The target is the Ypar31 protein from Acinetobacter.

Target sequence: MNEVKAVLLDEHPIHGVIHTAKGELKPFPILAIDDLPLNQWMNQFMEFKDDLSILSLVPAQGWLIDEQENKAAWTLLKTTDDKSSSAIVPLLICPDDLDLTCTTLVVEQVQMDSKIIWKRFGQAVNEINAVVSAVDWRVEDQSFEFERKAFDAAIAHLIELDQAY

Starting minibinder: FNAHVLKLQILAVLKKAQRNGQVTPEEYLAGKAYMKSAVQRLDEGKINAYQLKGLAQLVFENVDEEYKRKLDEVFEKNFGI

A model of the two together, with the target as the first chain:
Amino acid sequence: MNEVKAVLLDEHPIHGVIHTAKGELKPFPILAIDDLPLNQWMNQFMEFKDDLSILSLVPAQGWLIDEQENKAAWTLLKTTDDKSSSAIVPLLICPDDLDLTCTTLVVEQVQMDSKIIWKRFGQAVNEINAVVSAVDWRVEDQSFEFERKAFDAAIAHLIELDQAY
Amino acid sequence: FNAHVLKLQILAVLKKAQRNGQVTPEEYLAGKAYMKSAVQRLDEGKINAYQLKGLAQLVFENVDEEYKRKLDEVFEKNFGI
């Protein structure tokens, strides 16, 4: 089982001070997987073109400039009451645009009774109605698993931090 | 003003317009590229805030008044114009 929690970073490892449409954001909340912030964690196993580093990306949830896209991103990340389900969840986006059309890294999130599985990772290639509708899957041979209660607690904590900051 | 924040504020209005059917997704992408270049020229001192507002108004020329008003608010907040 992988570990997941919400953390605050004082600054972005590439950009230092980060800006949103609302201004400077410091500190900022992000998920950490096995004690690594999400952008650093994904950089370990996902390769990208040299002109764009995964380390330079920022979270999707709380950051998307469009309110509908942002709401959908939160909804997709949260677990549901369904016995099992699958969703394409945007995790990281380009800080230059903060939208789904530039660079958006996604995960196929599979919900089961006792666990959450991050089954595969890719880059969004299309969106419809504020959600990613097509993916260029880049990593399909590595999957990661979280205990469901721990995942839900981490997402609840991330939401709490996003609202505070 | 911060040029990056200004860019994001303009893009937020344009994306909302696209979300509400006022511009197509293709028009959003073209308007985004245009405005990113225009804001960069402002940041480099090649154009002034009034010139940038004029360029932005061209990108928003065919949308409903609600979005034109939101764009005007971005310029009022950042430059007082």

All structures and binding outcomes here are computed predictions, not measurements.

How does the binder mutation p.Lys32Pro, in helix 2, compare with the starting design?

Prediction: It ranks far lower, so the starting design remains the baseline. Lys32 forms salt bridges with target Asp97 and Asp99 and a hydrogen bond with Thr101, whereas the variant cannot be placed reliably. Proline removes the charge and may also distort the helix.

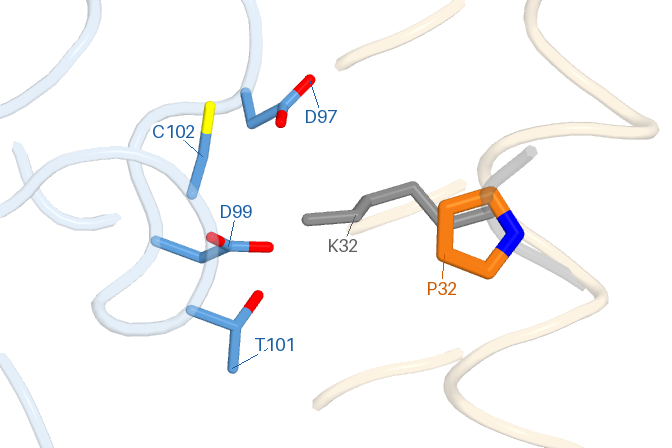
p.Lys32Pro on the baseline pose, with the old side chain gray, the new one orange and target Asp97, Asp99 and Thr101 blue. Dashes in these pictures mark polar contacts in a single prediction; the discussion ignores those that don't recur across predictions.

What does p.Leu8Phe do in helix 1?

Prediction: The rank is essentially unchanged, and Leu8 stays. Phenylalanine keeps leucine's contacts with target Thr20, Ala21, Ile65, Asp97 and Leu98 and adds His19 and Asp96. Binder Val5 and His4 lose packing against those last residues, which may cancel the gain.

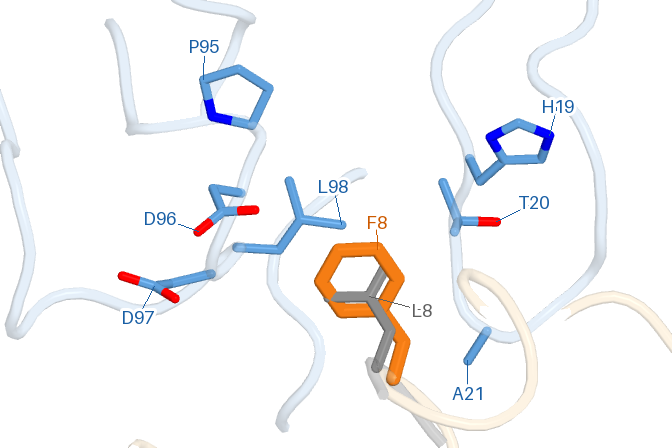
p.Leu8Phe among target His19, Thr20, Ala21 and Asp96 to Leu98.

How does p.Gln18Glu/p.Lys36Tyr fare?

Prediction: The pair ranks far lower and is dropped. No dependable binding pose emerges. Gln18 in helix 1 only grazes target Glu127, while Lys36 in helix 2 pairs with target Asp96 and Asp97. Both mutations make the binder more negative near acidic residues, so either could contribute.

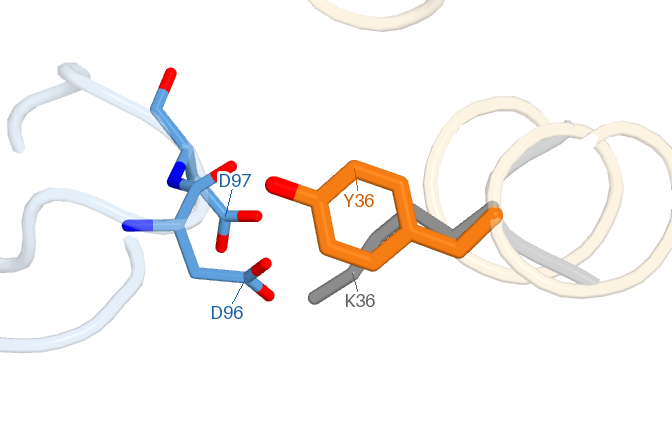
p.Lys36Tyr on the baseline pose, beside target Asp96 and Asp97.

What follows from p.Pro25Arg in helix 2?

Prediction: This step ranks higher and becomes the baseline. Proline makes no lasting contact, but arginine hydrogen-bonds to target Asn126 and forms a salt bridge with Glu127. Its long, positive side chain seems to extend the interface along the acidic surface.

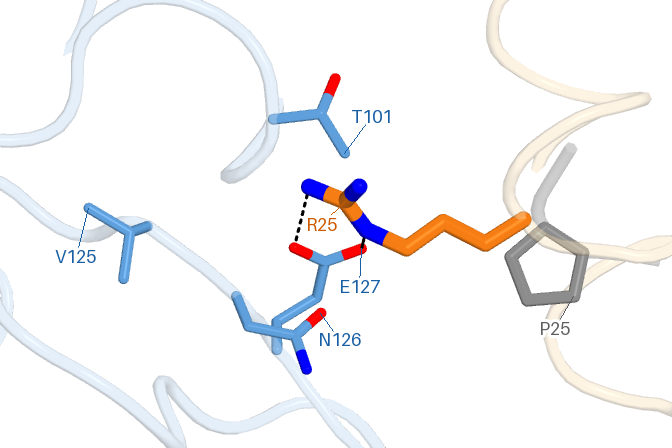
p.Pro25Arg with target Thr101, Val125, Asn126 and Glu127.

Where does p.Val5Asn/p.Lys7His/p.Leu29Ala land?

Prediction: It ranks lower, and the baseline holds. In helix 1, Asn5 loses valine's packing against target His19, Ala21 and Gly23, and His7 trades lysine's bonds to target Asp96 for a hydrogen bond to Asp97. In helix 2, Ala29 no longer reaches target Thr101. Lost packing is a plausible cause, though no mutation is isolated.

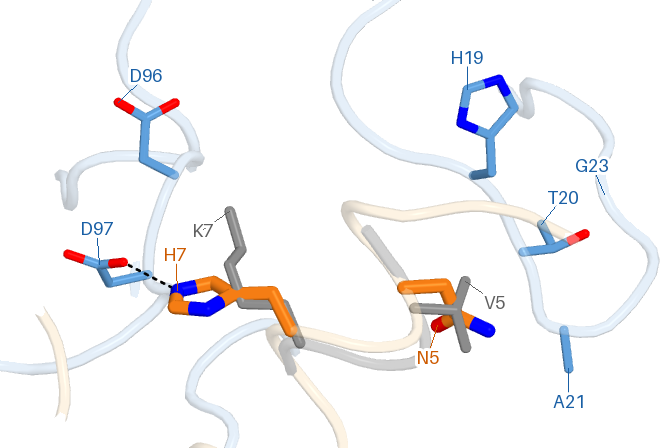
p.Val5Asn/p.Lys7His near target His19, Ala21, Gly23, Asp96 and Asp97.

What happens with p.Leu8Phe/p.Lys32Asn?

Prediction: The variant ranks far lower and is set aside, with its position on the target uncertain. Since Phe8 alone is about neutral in an earlier step, suspicion falls on Asn32. It is uncharged and probably too short to replace lysine between target Asp97 and Asp99.

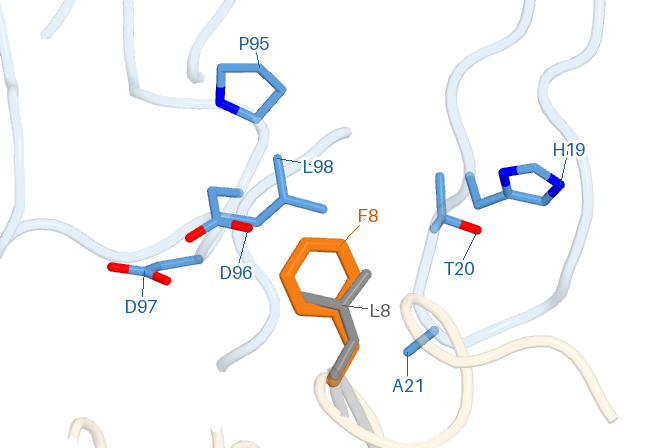
p.Leu8Phe on the baseline pose, with target Thr20, Ala21, Asp97 and Leu98.

How does the design respond to p.Leu11Ile/p.Lys36Leu?

Prediction: It ranks far lower, and neither mutation is kept. No trustworthy complex is modelled. Leu36 cannot form lysine's salt bridges to target Asp96 and Asp97. Leu11 only brushes target Ile65 and Asp97, but beta-branched isoleucine may suit helix 1 less well, so the blame cannot be assigned.

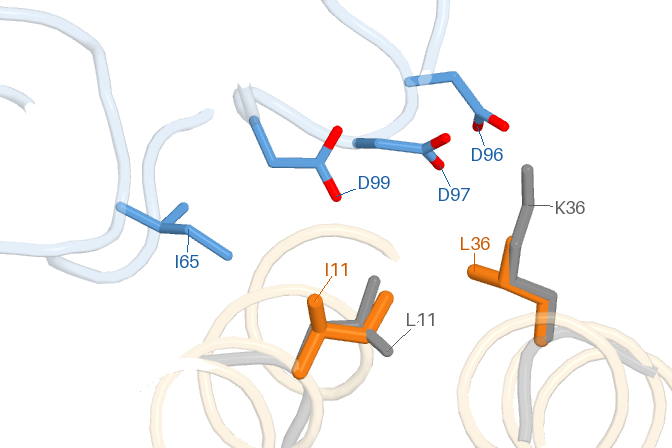
p.Leu11Ile/p.Lys36Leu on the baseline pose, facing target Ile65, Asp96 and Asp97.

What about p.Leu11Trp alone?

Prediction: Tryptophan ranks far lower, so Leu11 remains. The ring rests against target Asp97, but binder Leu8 and Lys32 lose their packing on that residue, and Lys36 loses its salt bridge to it. The added bulk appears to crowd out its neighbours.

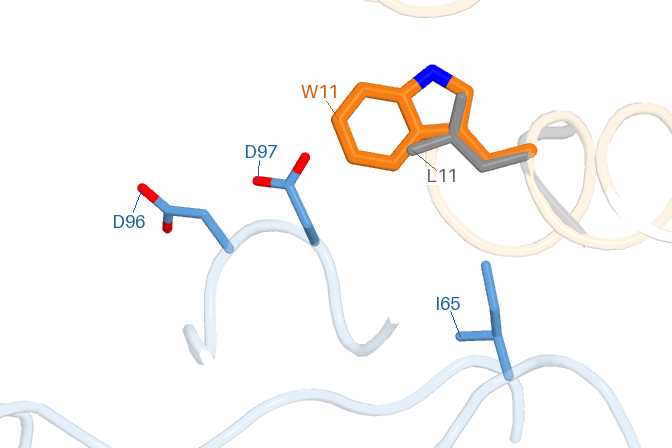
p.Leu11Trp next to target Ile65, Asp96 and Asp97.

How does p.Val5Leu/p.Arg19Leu/p.Ala56Ile compare with the baseline?

Prediction: It ranks higher, and all three mutations carry forward. Leu5 still lies against target His19 and Gly23. Leu19, in helix 1, gives up a salt bridge to target Asp66 but keeps packing against Asp66 and Gln68 and adds Ala130, while binder Lys16 now pairs with Asp66. Position 56 in helix 3 makes no persistent contact either way, and binder Lys7 lets go of target Asp96. Leucine's preference for helices may help, but the credit cannot be divided.

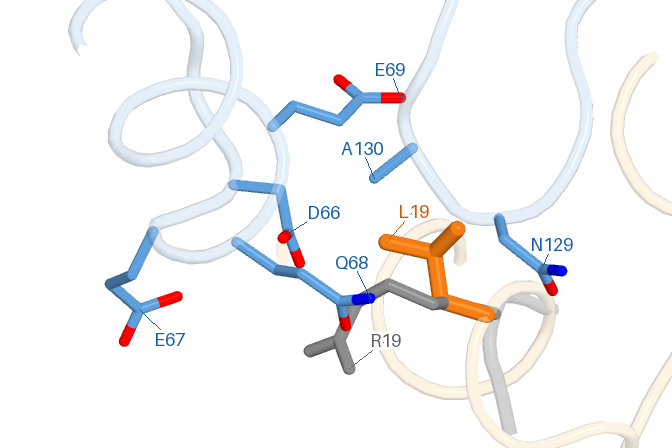
p.Arg19Leu with target Asp66, Gln68, Glu69 and Ala130.

What is the effect of p.Lys16Glu/p.Lys32Tyr?

Prediction: This step ranks far lower and is discarded. Its binding mode is unresolved. Glu16 puts a negative charge where lysine pairs with target Asp66, and Tyr32 removes the positive charge facing target Asp97 and Asp99. Either change could spoil the electrostatic match.

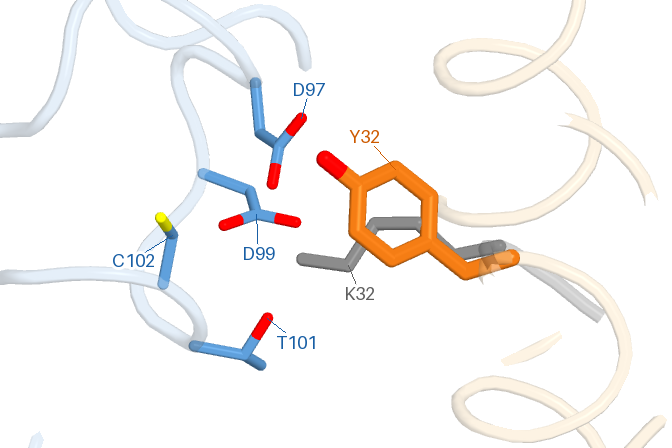
p.Lys32Tyr on the baseline pose, beside target Asp97, Asp99 and Thr101.

Where does p.Leu5Asn/p.Lys15His/p.Lys32Tyr rank?

Prediction: Far lower, leaving the baseline in place. Without a reliable pose, only the old contacts offer clues. Leu5 covers target His19 and Gly23, Lys15 in helix 1 pairs with target Glu69, and Lys32 bridges target Asp97 and Asp99. Mostly neutral histidine and neutral tyrosine are unlikely to replace those charges.

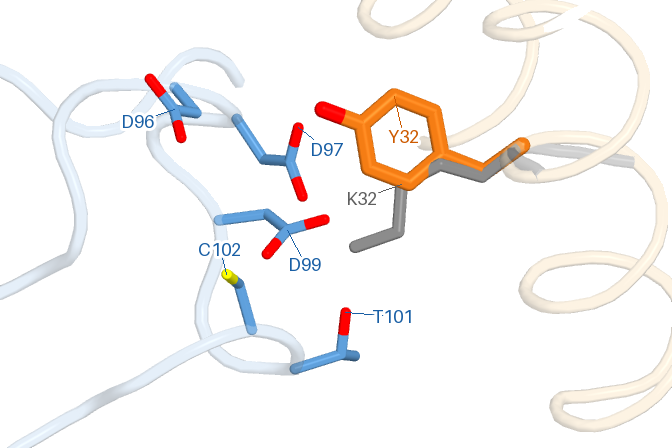
p.Lys32Tyr on the baseline pose, with target Asp96, Asp97, Asp99 and Thr101.

What comes of p.Ala12Gly/p.Tyr28Trp/p.Lys32Arg?

Prediction: The combination ranks far lower and is not adopted. The contacts do not readily explain this. Arg32 reproduces lysine's interactions, Trp28 in helix 2 swaps a hydrogen bond to target Asp99 for one to Thr101 while touching both, and position 12 still skims target Ile65. Glycine may loosen helix 1, or the larger side chains may strain the fit, as binder Leu5, Leu19 and Arg25 each lose some packing.

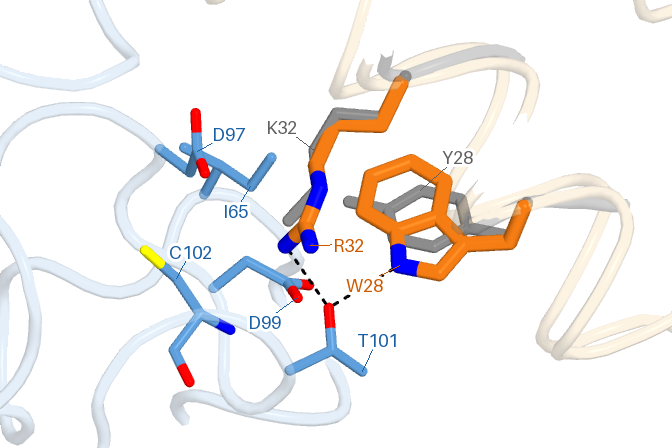
p.Tyr28Trp/p.Lys32Arg near target Ile65, Asp97, Asp99 and Thr101.

How does p.Lys7Trp/p.Lys16Arg fare?

Prediction: The pair ranks higher and sets a new baseline. Lys7 has no stable contact by now, whereas Trp7 hydrogen-bonds to target Asp97. Arg16 retains the salt bridge to target Asp66 and adds a hydrogen bond to Gln68. Binder Asn2 and His4 also gain hydrogen bonds, to target His19 and the Asp96 backbone respectively. The richer network probably helps, though either mutation could be responsible.

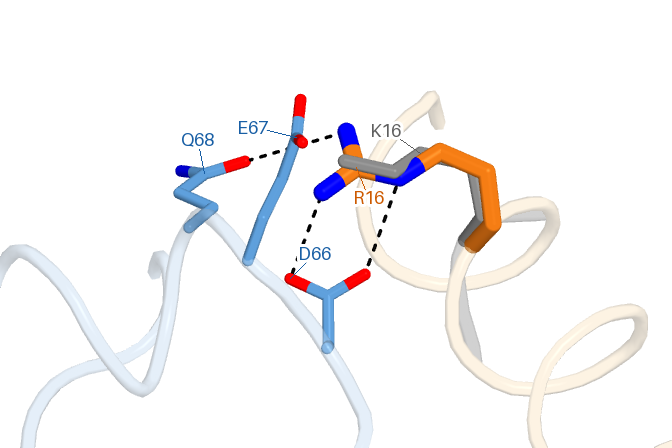
p.Lys16Arg with target Asp66, Glu67 and Gln68.

What does p.Lys15Asn do?

Prediction: It ranks far lower, and Lys15 is retained. Lysine lies along target Asp66 and Glu69 and forms a salt bridge with the latter, while the variant finds no convincing placement. Asparagine presumably lacks the reach and charge this acidic spot calls for.

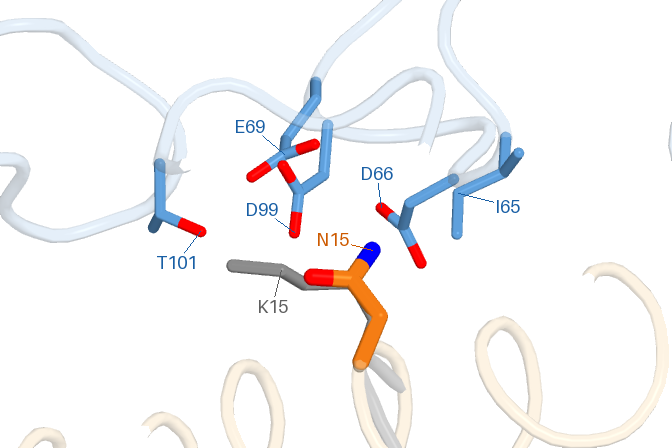
p.Lys15Asn on the baseline pose, near target Ile65, Asp66 and Glu69.

What happens with p.Arg25Ser?

Prediction: Serine ranks far lower, so Arg25 stays. The bonds to target Asn126 and Glu127 disappear and the binder shifts, with Asn2 and Leu5 leaving target His19 and Lys32 losing its packing against target Asp97. This suggests that Arg25 helps hold the whole binder in position.

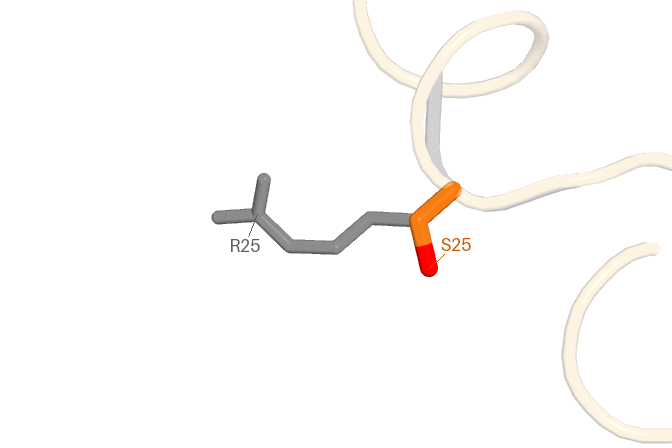
p.Arg25Ser, with the old binder laid onto the new pose.

Where does p.Leu5Tyr/p.Leu11Ile/p.Arg25Tyr land?

Prediction: This variant ranks far lower, and the baseline stands. How it sits on the target is unclear. In the baseline, binder Leu5 rests against target His19, Ala21 and Gly23, and binder Leu11 against target Ile65 and Asp97, so a larger or differently branched side chain may fit poorly. Tyr25 also cannot form arginine's salt bridge to target Glu127. That loss fits the result with serine, though any of the three mutations could contribute.

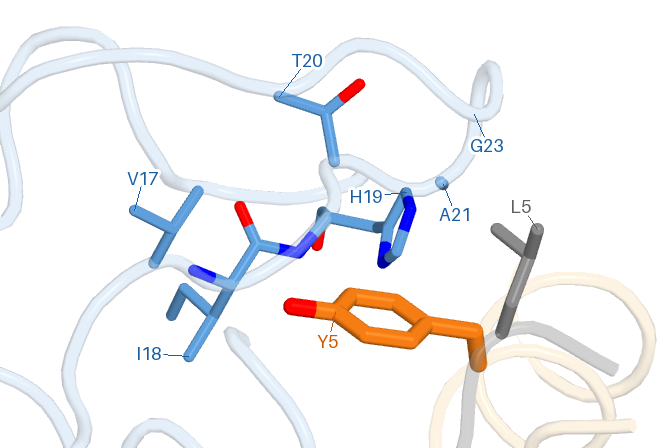
p.Leu5Tyr on the baseline pose, beside target His19, Thr20, Ala21 and Gly23.

The best design overall carries p.Val5Leu/p.Lys7Trp/p.Lys16Arg/p.Arg19Leu/p.Pro25Arg/p.Ala56Ile. It ranks far higher than the start, and its interface is predicted with confidence.

Final sequence: FNAHLLWLQILAVLKRAQLNGQVTREEYLAGKAYMKSAVQRLDEGKINAYQLKGLIQLVFENVDEEYKRKLDEVFEKNFGI

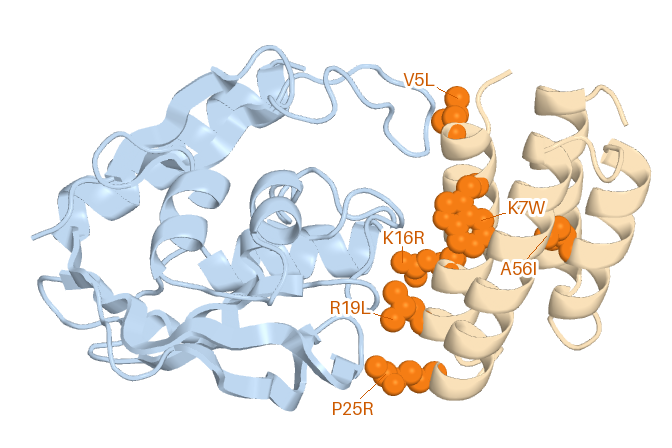
The final complex, with the target pale blue, the binder pale orange and side chains that differ from the start as orange spheres.

Against this target, the predictions favor long, positive side chains facing its acidic residues. The clearest cases are binder Lys15 at target Glu69 and binder Arg25 at target Asn126 and Glu127. Binder Lys32, at target Asp97 and Asp99, and Lys36, at target Asp97, also look worth keeping: every variant replacing them ranks far lower, although most carry other mutations. Binder position 16 suits a positive residue facing target Asp66.

Around these charges, the predictions favor medium-sized nonpolar side chains, with binder Leu5 and Leu8 near target Ala21, Leu11 against target Ile65 and Asp97, and Leu19 against target Gln68 and Ala130. Binder Trp7 supplies a hydrogen bond to target Asp97, though it, like Leu5, Arg16 and Leu19, is supported only in combination. The changes to avoid are removing the key positive charges, placing proline at position 32 and crowding position 11 with a large ring. On less direct evidence, new acidic residues or glycine in helix 1 are also best avoided.